The target is a ribbon-helix-helix domain-containing protein from Kiloniella spongiae: MSTLVNRNITLKGRRTSLRLEPDMWEALFEICVRENCPIGELCTQIDEAKEDSSLTAAIRVYILIYFRNAATSDQPRGVETFLGEAI

The starting antibody Fv, with its heavy chain (HC) and light chain (LC) each numbered sequentially, is: VH: EVKLEESGGGLVQAGGSMKLSCVASGFDLSKHSINWVRQSPEKGLEWVAEIDDLFDGFATHYAESVKGRFSISRDDSRSTVYLQMNNLRAEDTGIYYCTRNAYEPDGPIDYWGQGTSVTVSS VL: DIVLTQSPASLAVSPGQRATISCRPSESVKDNDNNFLNWFQQKPGQPPKLLIYAATKLQSGVPARFTGSGSGTDFSLNIHPMEEDDIAMYFCQQDQKYPYTFGGGTKLEIK

All structures and changes in binding described here are predictions, not measurements.

## Design 1

LC Lys97, in CDR-L3, only grazes target Gly13 and Arg14. What does K97M do?

Predicted binding is about unchanged. Methionine removes a positive charge and packs against Arg14, but apparently this is not enough. The starting antibody remains the reference, the best design so far, on which each new design is built.

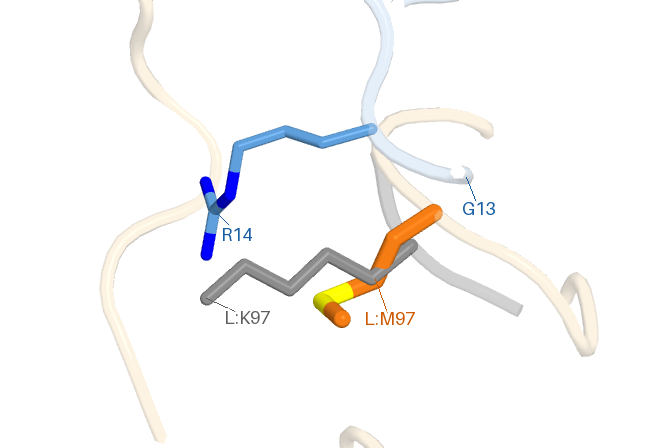
LC K97M beside target Gly13 and Arg14, with the old side chain gray, the new one orange and target residues blue. These views use one predicted model apiece and draw its polar contacts as dashes; some don't hold up in repeat predictions, and the text doesn't count them.

## Design 2

HC Tyr103 rests against target Arg7, LC Asp95 forms a salt bridge with target Arg15, and LC Lys97 and Tyr98 brush the region around target Gly13. How does HC Y103N fare with LC D95H, K97N and Y98R?

The combination is predicted to impair binding, and no reliable pose emerges. Losing the acidic partner of Arg15 is a plausible cause, though any of the mutations could contribute.

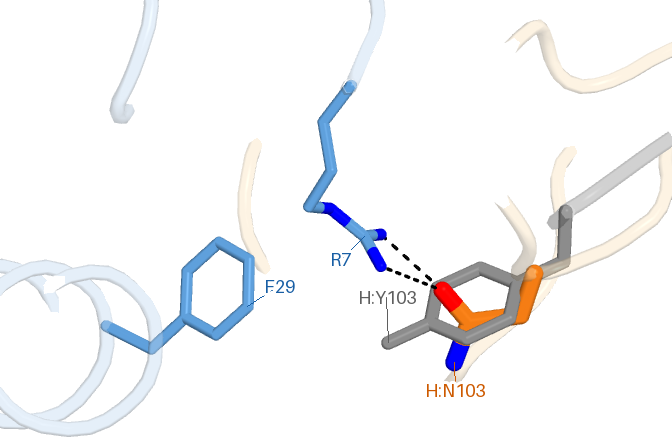
HC Y103N with target Arg7 and Phe29.

## Design 3

HC Asp56 hydrogen-bonds to the backbone of target Gly40, and LC Gln96 to that of target Arg15. HC Tyr103 lies on target Arg7, while LC Tyr98 skims target Thr10 and Gly13. What follows from HC D56N and Y103G with LC Q96R and Y98H?

The prediction comes out about level, so the reference stays. The Gly40 bond and the tyrosine's packing disappear. LC Arg96 keeps the Arg15 bonds but puts a like charge beside target Arg14. Meanwhile, LC His98 bonds to Gly13 backbone to backbone, and CDR-H3 finds new contacts with Arg7 and Arg15. Gains and losses may cancel.

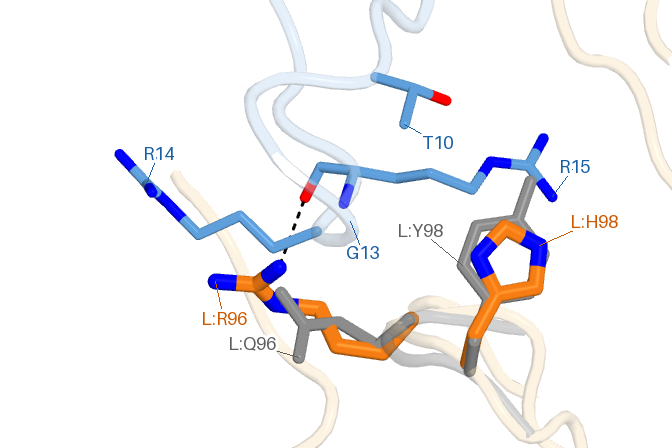
LC Q96R and Y98H with target Thr10, Gly13, Arg14 and Arg15.

## Design 4

LC Phe36 packs against target Asn8, Arg15 and Thr16, and LC Tyr100 packs and hydrogen-bonds with Arg15. HC Gly107 and LC Lys97 make only glancing contact. What happens with HC G107Y plus LC F36L, K97N and Y100S?

This design is predicted to bind far more weakly, and its placement is uncertain. Removing the LC rings may leave Arg15 unsupported, while a tyrosine at HC 107 could crowd the same spot.

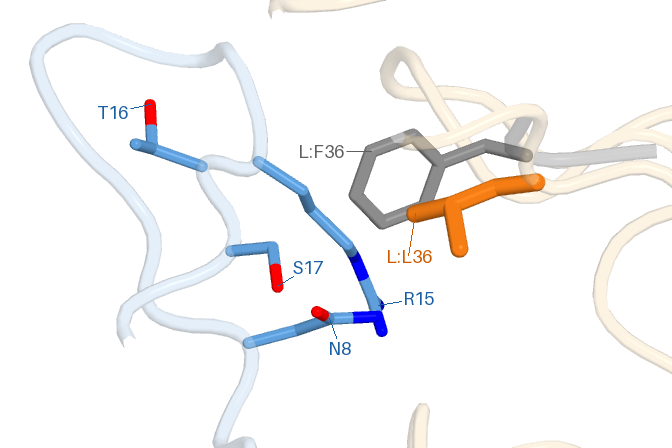
LC F36L with target Asn8, Arg15, Thr16 and Ser17.

## Design 5

HC Phe55 packs on target Phe29 and shares a backbone bond with target Ile39. HC Tyr103 lies on target Arg7, which HC Glu104 grazes, and LC Phe36 covers target Asn8, Arg15 and Thr16. Where do HC F55L, Y103R and E104V with LC F36V lead?

They fall far behind in the prediction, with no dependable pose. Extra positive charge near Arg7 and the loss of the Phe36 ring are both possible reasons.

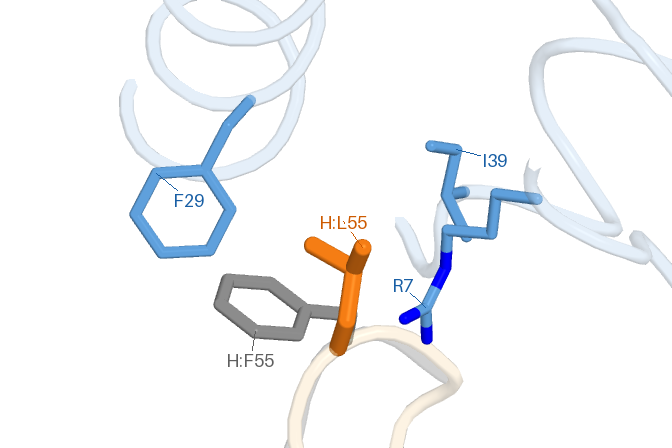
HC F55L with target Arg7, Phe29 and Ile39.

## Design 6

HC Phe55 meets target Phe29 and Ile39, while HC Gly107, LC Lys97 and LC Tyr98 lightly touch the target stretch from Asn8 to Arg15. What about HC F55L and G107S with LC K97M and Y98F?

The set is predicted to improve binding and becomes the reference. HC Leu55 keeps its backbone bond and packs on both Phe29 and Ile39. The backbones of HC Ser107 and Asp106 now bond to Arg15. LC Met97 lies against target Arg14, and LC Phe98 packs on target Gly13 and bonds to its backbone. Closer nonpolar fit and added hydrogen bonds probably help, but no single mutation can take the credit.

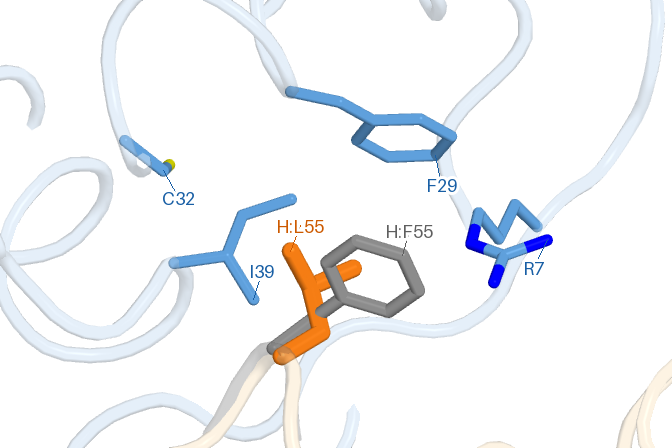
HC F55L with target Arg7, Phe29, Cys32 and Ile39.

## Design 7

LC Asp31, in CDR-L1, makes a salt bridge with target Arg14 and both packs and hydrogen-bonds with target Thr16. How does D31N compare?

Predicted binding holds steady, and the reference is kept. The similarly shaped asparagine loses the salt bridge but retains the Thr16 contacts, suggesting that the charge is dispensable here.

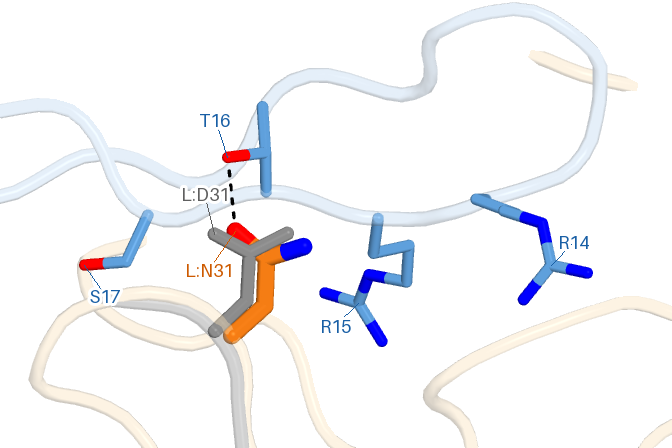
LC D31N with target Arg14, Arg15, Thr16 and Ser17.

## Design 8

LC Asp31 engages target Arg14 and Thr16, and HC Asp56 bonds to the backbone of target Gly40. What if LC D31T is paired with HC D56V?

The pair is predicted to impair binding severely, leaving no trustworthy pose. Since asparagine is tolerated at each site, lost charge alone seems an unlikely explanation. Threonine and valine both branch close to the backbone and may fit poorly.

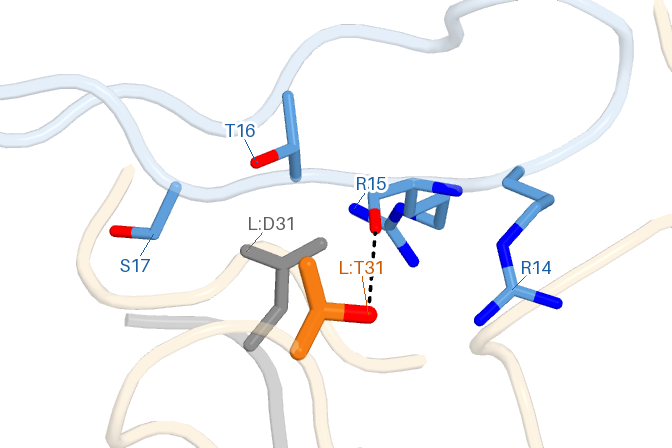
LC D31T with target Arg14, Arg15, Thr16 and Ser17.

## Design 9

LC Asp31 and Met97 both contact target Arg14, with Asp31 also holding target Thr16. What is the effect of LC D31W and M97L?

Predicted binding is much weaker, and the complex cannot be modelled with confidence. Tryptophan may be too bulky for a site that accepts aspartate or asparagine, although the leucine is not tested separately.

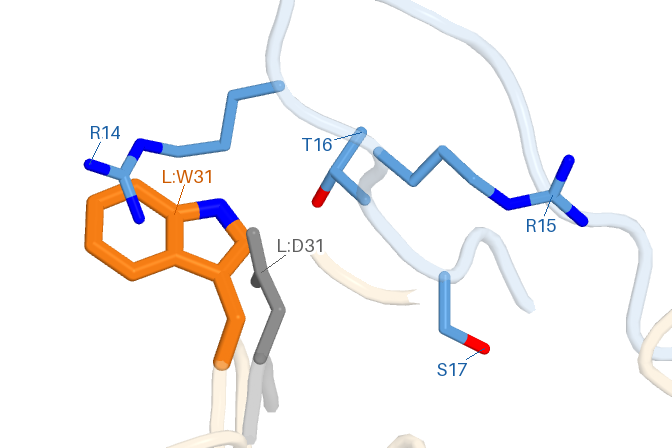
LC D31W with target Arg14, Arg15, Thr16 and Ser17.

## Design 10

HC Leu55 sits against target Phe29 and Ile39, while LC Asp95 holds target Arg15 by a salt bridge and a backbone hydrogen bond. How do HC L55F and LC D95Y turn out?

They come out behind in the prediction, without a clear pose. As in design 2, Arg15 loses its acidic partner, but restoring phenylalanine could also undo part of the earlier gain.

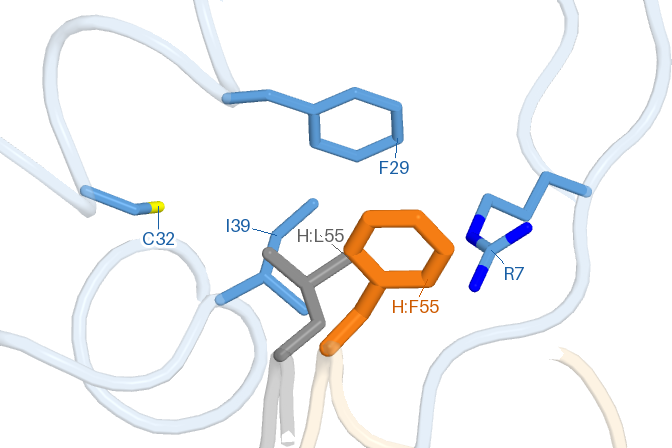
HC L55F with target Arg7, Phe29, Cys32 and Ile39.

## Design 11

In the current reference, HC Tyr103 only brushes target Arg7. What does removing its hydroxyl with Y103F do?

The prediction barely moves, and the mutation is not kept. Phenylalanine makes no consistent contact, so this position seems to contribute little in this setting.

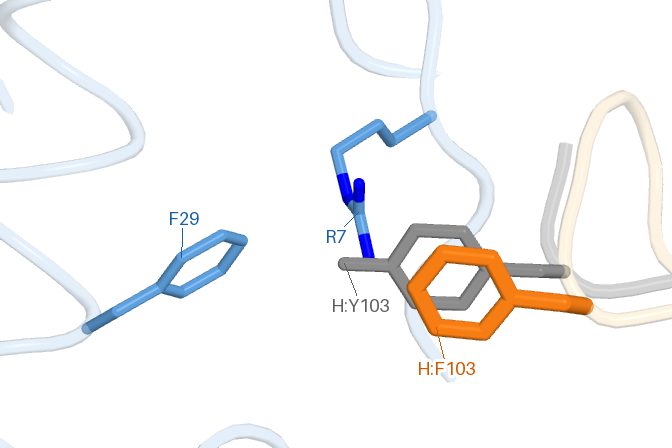
HC Y103F with target Arg7 and Phe29.

## Design 12

LC Asn32 bonds to the backbone of target Ser17, and LC Phe36 lies across target Asn8, Arg15 and Thr16. HC Gly57 skims target Pro38, and LC Tyr100 skims Arg15. What comes of HC G57D with LC N32F, F36L and Y100G?

The design lands far behind in the prediction, with no convincing pose. Every design that shrinks Phe36 fares this way, hinting that its broad ring matters, though other mutations always accompany the change.

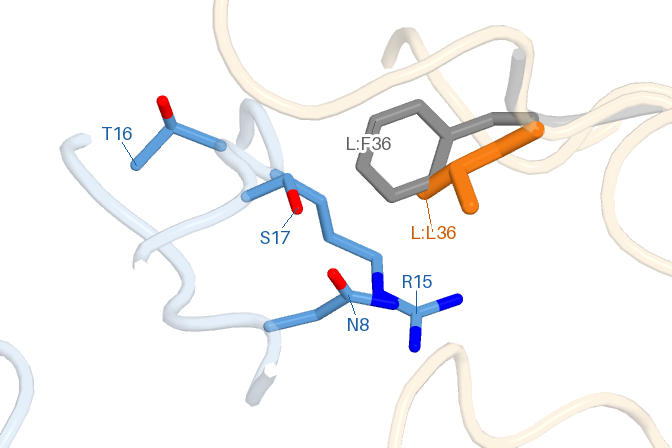
LC F36L, laid onto the reference pose, with target Asn8, Arg15, Thr16 and Ser17.

## Design 13

HC Asp106, in CDR-H3, hydrogen-bonds to target Asn6, and its backbone bonds to target Asn8 and Arg15. How does D106L affect things?

Predicted binding is essentially the same, and the reference stands. Leucine keeps the backbone bonds and trades the Asn6 bond for packing on Asn6 and Asn8. Elsewhere, LC Asp33 gains a salt bridge with target Arg19, while LC Gln96 loses a bond to Arg15. The exchanges appear to balance.

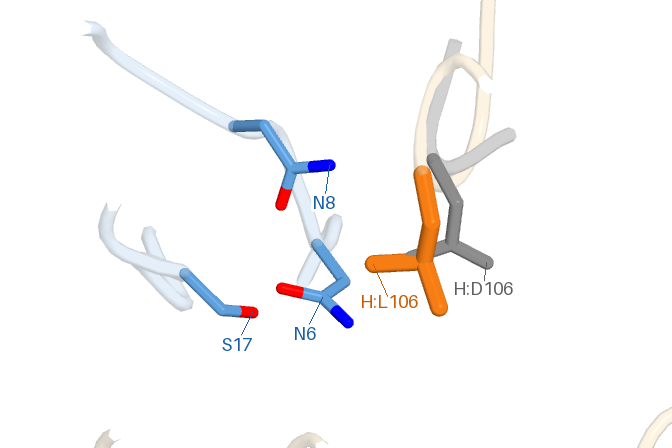
HC D106L with target Asn6, Asn8 and Ser17.

## Design 14

HC Pro105 has no consistent target contact, while neighboring Asp106 bonds to target Asn6, Asn8 and Arg15. What happens when HC P105D joins D106L?

This design is predicted to bind more tightly and becomes the reference. Asp105 takes over bonding to Asn6 and pairs with the Asn8 backbone, while Leu106 keeps the backbone bond to Arg15. HC Ser107 gains a bond to Asn8 and LC Asn34 to target Ser17, although HC Glu104 loses a salt bridge with target Arg7.

Because D106L alone is neutral, P105D seems to make the difference, perhaps with the leucine's help. Unlike proline, aspartate has a backbone NH to offer the target strand.

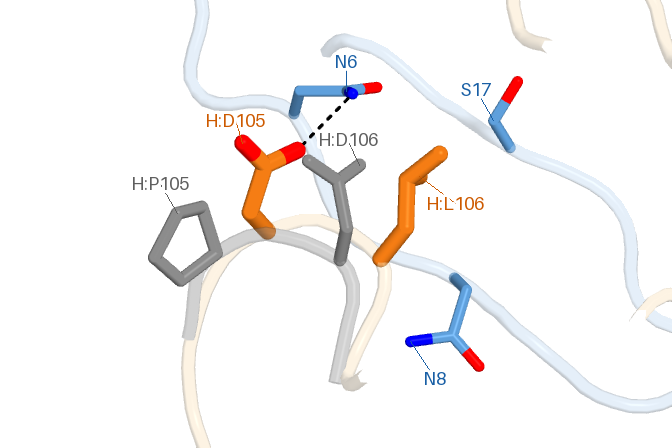
HC P105D and D106L with target Asn6, Asn8 and Ser17.

## Design 15

LC Asn34, in CDR-L1, hydrogen-bonds to target Asn6 and Ser17 and packs on the latter. What does N34S bring?

It comes out ahead in the prediction and is carried forward as the reference. Serine keeps only the Ser17 bond, but LC Asn32 now bonds to target Thr16, and LC Asp95 packs on target Arg15 as LC Tyr100 bonds to it. A smaller side chain that can still hydrogen-bond may let the light chain settle closer.

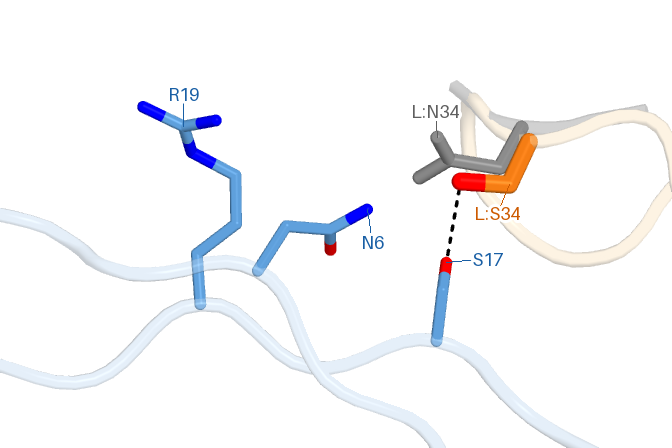
LC N34S with target Asn6, Ser17 and Arg19.

## Design 16

HC Asp56 bonds to target Gly40, and HC Asn101 grazes target Arg15. LC Ser34 bonds to target Ser17, and LC Phe98 packs and bonds with target Gly13. How do HC D56K and N101F fare with LC S34R and F98V?

They are predicted to impair binding greatly. HC Phe101 packs on Arg15 and LC Arg34 on Ser17, but the old Gly40, Ser17 and Gly13 bonds vanish. CDR-H3 also loses bonds to target Asn6, Asn8 and Arg15. The new packing apparently cannot compensate, and added positive charge may suit this arginine-rich surface poorly.

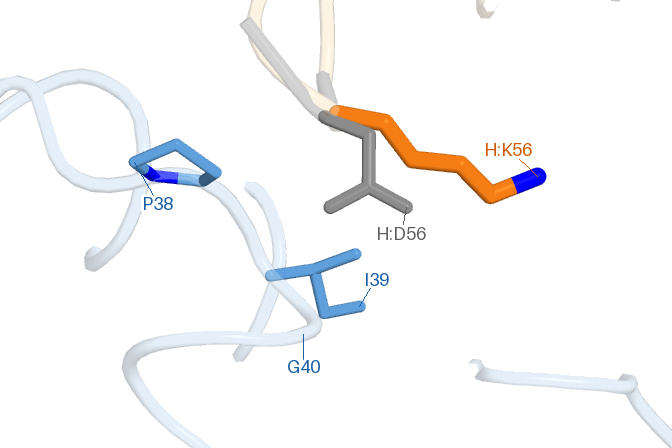
HC D56K with target Pro38, Ile39 and Gly40.

## Design 17

HC Asp56 bonds to target Gly40, HC Tyr103 now packs and bonds with target Arg7, the HC Leu106 backbone holds target Arg15, and LC Ser34 bonds to target Ser17. What results from HC D56I, Y103D and L106P with LC S34G?

Predicted binding drops sharply, and no credible pose remains. Isoleucine and glycine lack hydrogen-bonding side chains, and proline could distort CDR-H3, but their effects cannot be separated.

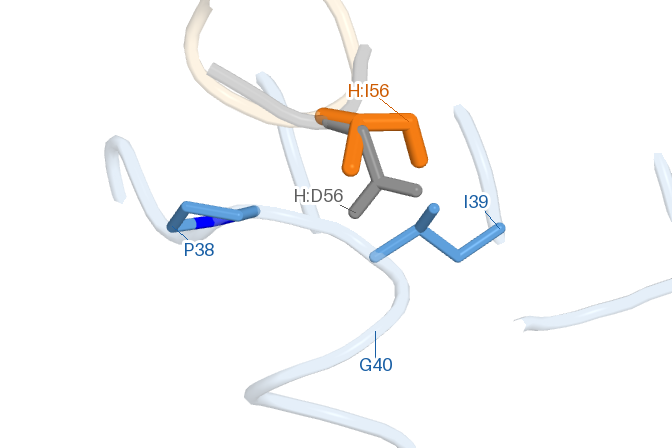
HC D56I, laid onto the reference pose, with target Pro38, Ile39 and Gly40.

## Design 18

HC Tyr103 packs against target Arg7 and bonds to it through its own backbone. What does Y103L do by itself?

It is predicted to bind more weakly. Leucine hardly reaches Arg7, and the LC Asp95 packing and LC Tyr100 bond with target Arg15 are lost. Earlier references tolerate phenylalanine here, and even glycine among other mutations, so the tyrosine may matter more in the remodelled CDR-H3.

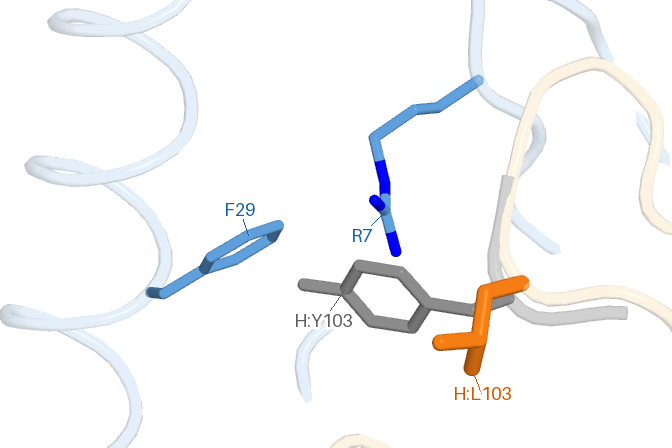
HC Y103L with target Arg7 and Phe29.

## What this target wants

Design 15 is the best overall, carrying HC F55L, P105D, D106L and G107S with LC N34S, K97M and Y98F. It is predicted to bind far more tightly than the starting antibody, with moderate confidence in the modelled interface.

Its sequence is: VH: EVKLEESGGGLVQAGGSMKLSCVASGFDLSKHSINWVRQSPEKGLEWVAEIDDLLDGFATHYAESVKGRFSISRDDSRSTVYLQMNNLRAEDTGIYYCTRNAYEDLSPIDYWGQGTSVTVSS VL: DIVLTQSPASLAVSPGQRATISCRPSESVKDNDSNFLNWFQQKPGQPPKLLIYAATKLQSGVPARFTGSGSGTDFSLNIHPMEEDDIAMYFCQQDQMFPYTFGGGTKLEIK

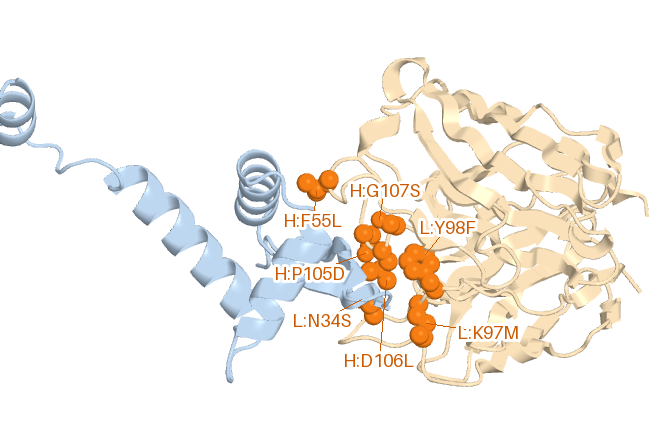
The final complex, with the target pale blue, the binder pale orange and side chains that differ from the start as orange spheres.

The predictions favor a binder that hydrogen-bonds along the target's strands, at Asn6 to Asn8 and Arg14 to Ser17. Around target Arg15, they favor acidic LC Asp95, aromatic LC Phe36 and Tyr100, and backbone bonds from LC Gln96 and HC 106 and 107. Aspartate at HC 105 suits target Asn6 and Asn8, with HC Tyr103 against Arg7. Target Thr16 and Ser17 suit compact polar residues: aspartate or asparagine at LC 31, asparagine at LC 32 and serine at LC 34.

Nonpolar side chains fit at the edges, with HC Leu55 on target Phe29 and Ile39, LC Met97 on Arg14 and LC Phe98 on Gly13. HC Asp56 adds a bond to the target Gly40 backbone.

The predictions disfavor leucine at HC 103 in the final design. Less certainly, because the mutations come in groups, they argue against shrinking LC Phe36, replacing LC Asp95, placing bulky residues at LC 31 or 34, and putting branched nonpolar or positive side chains at HC 56.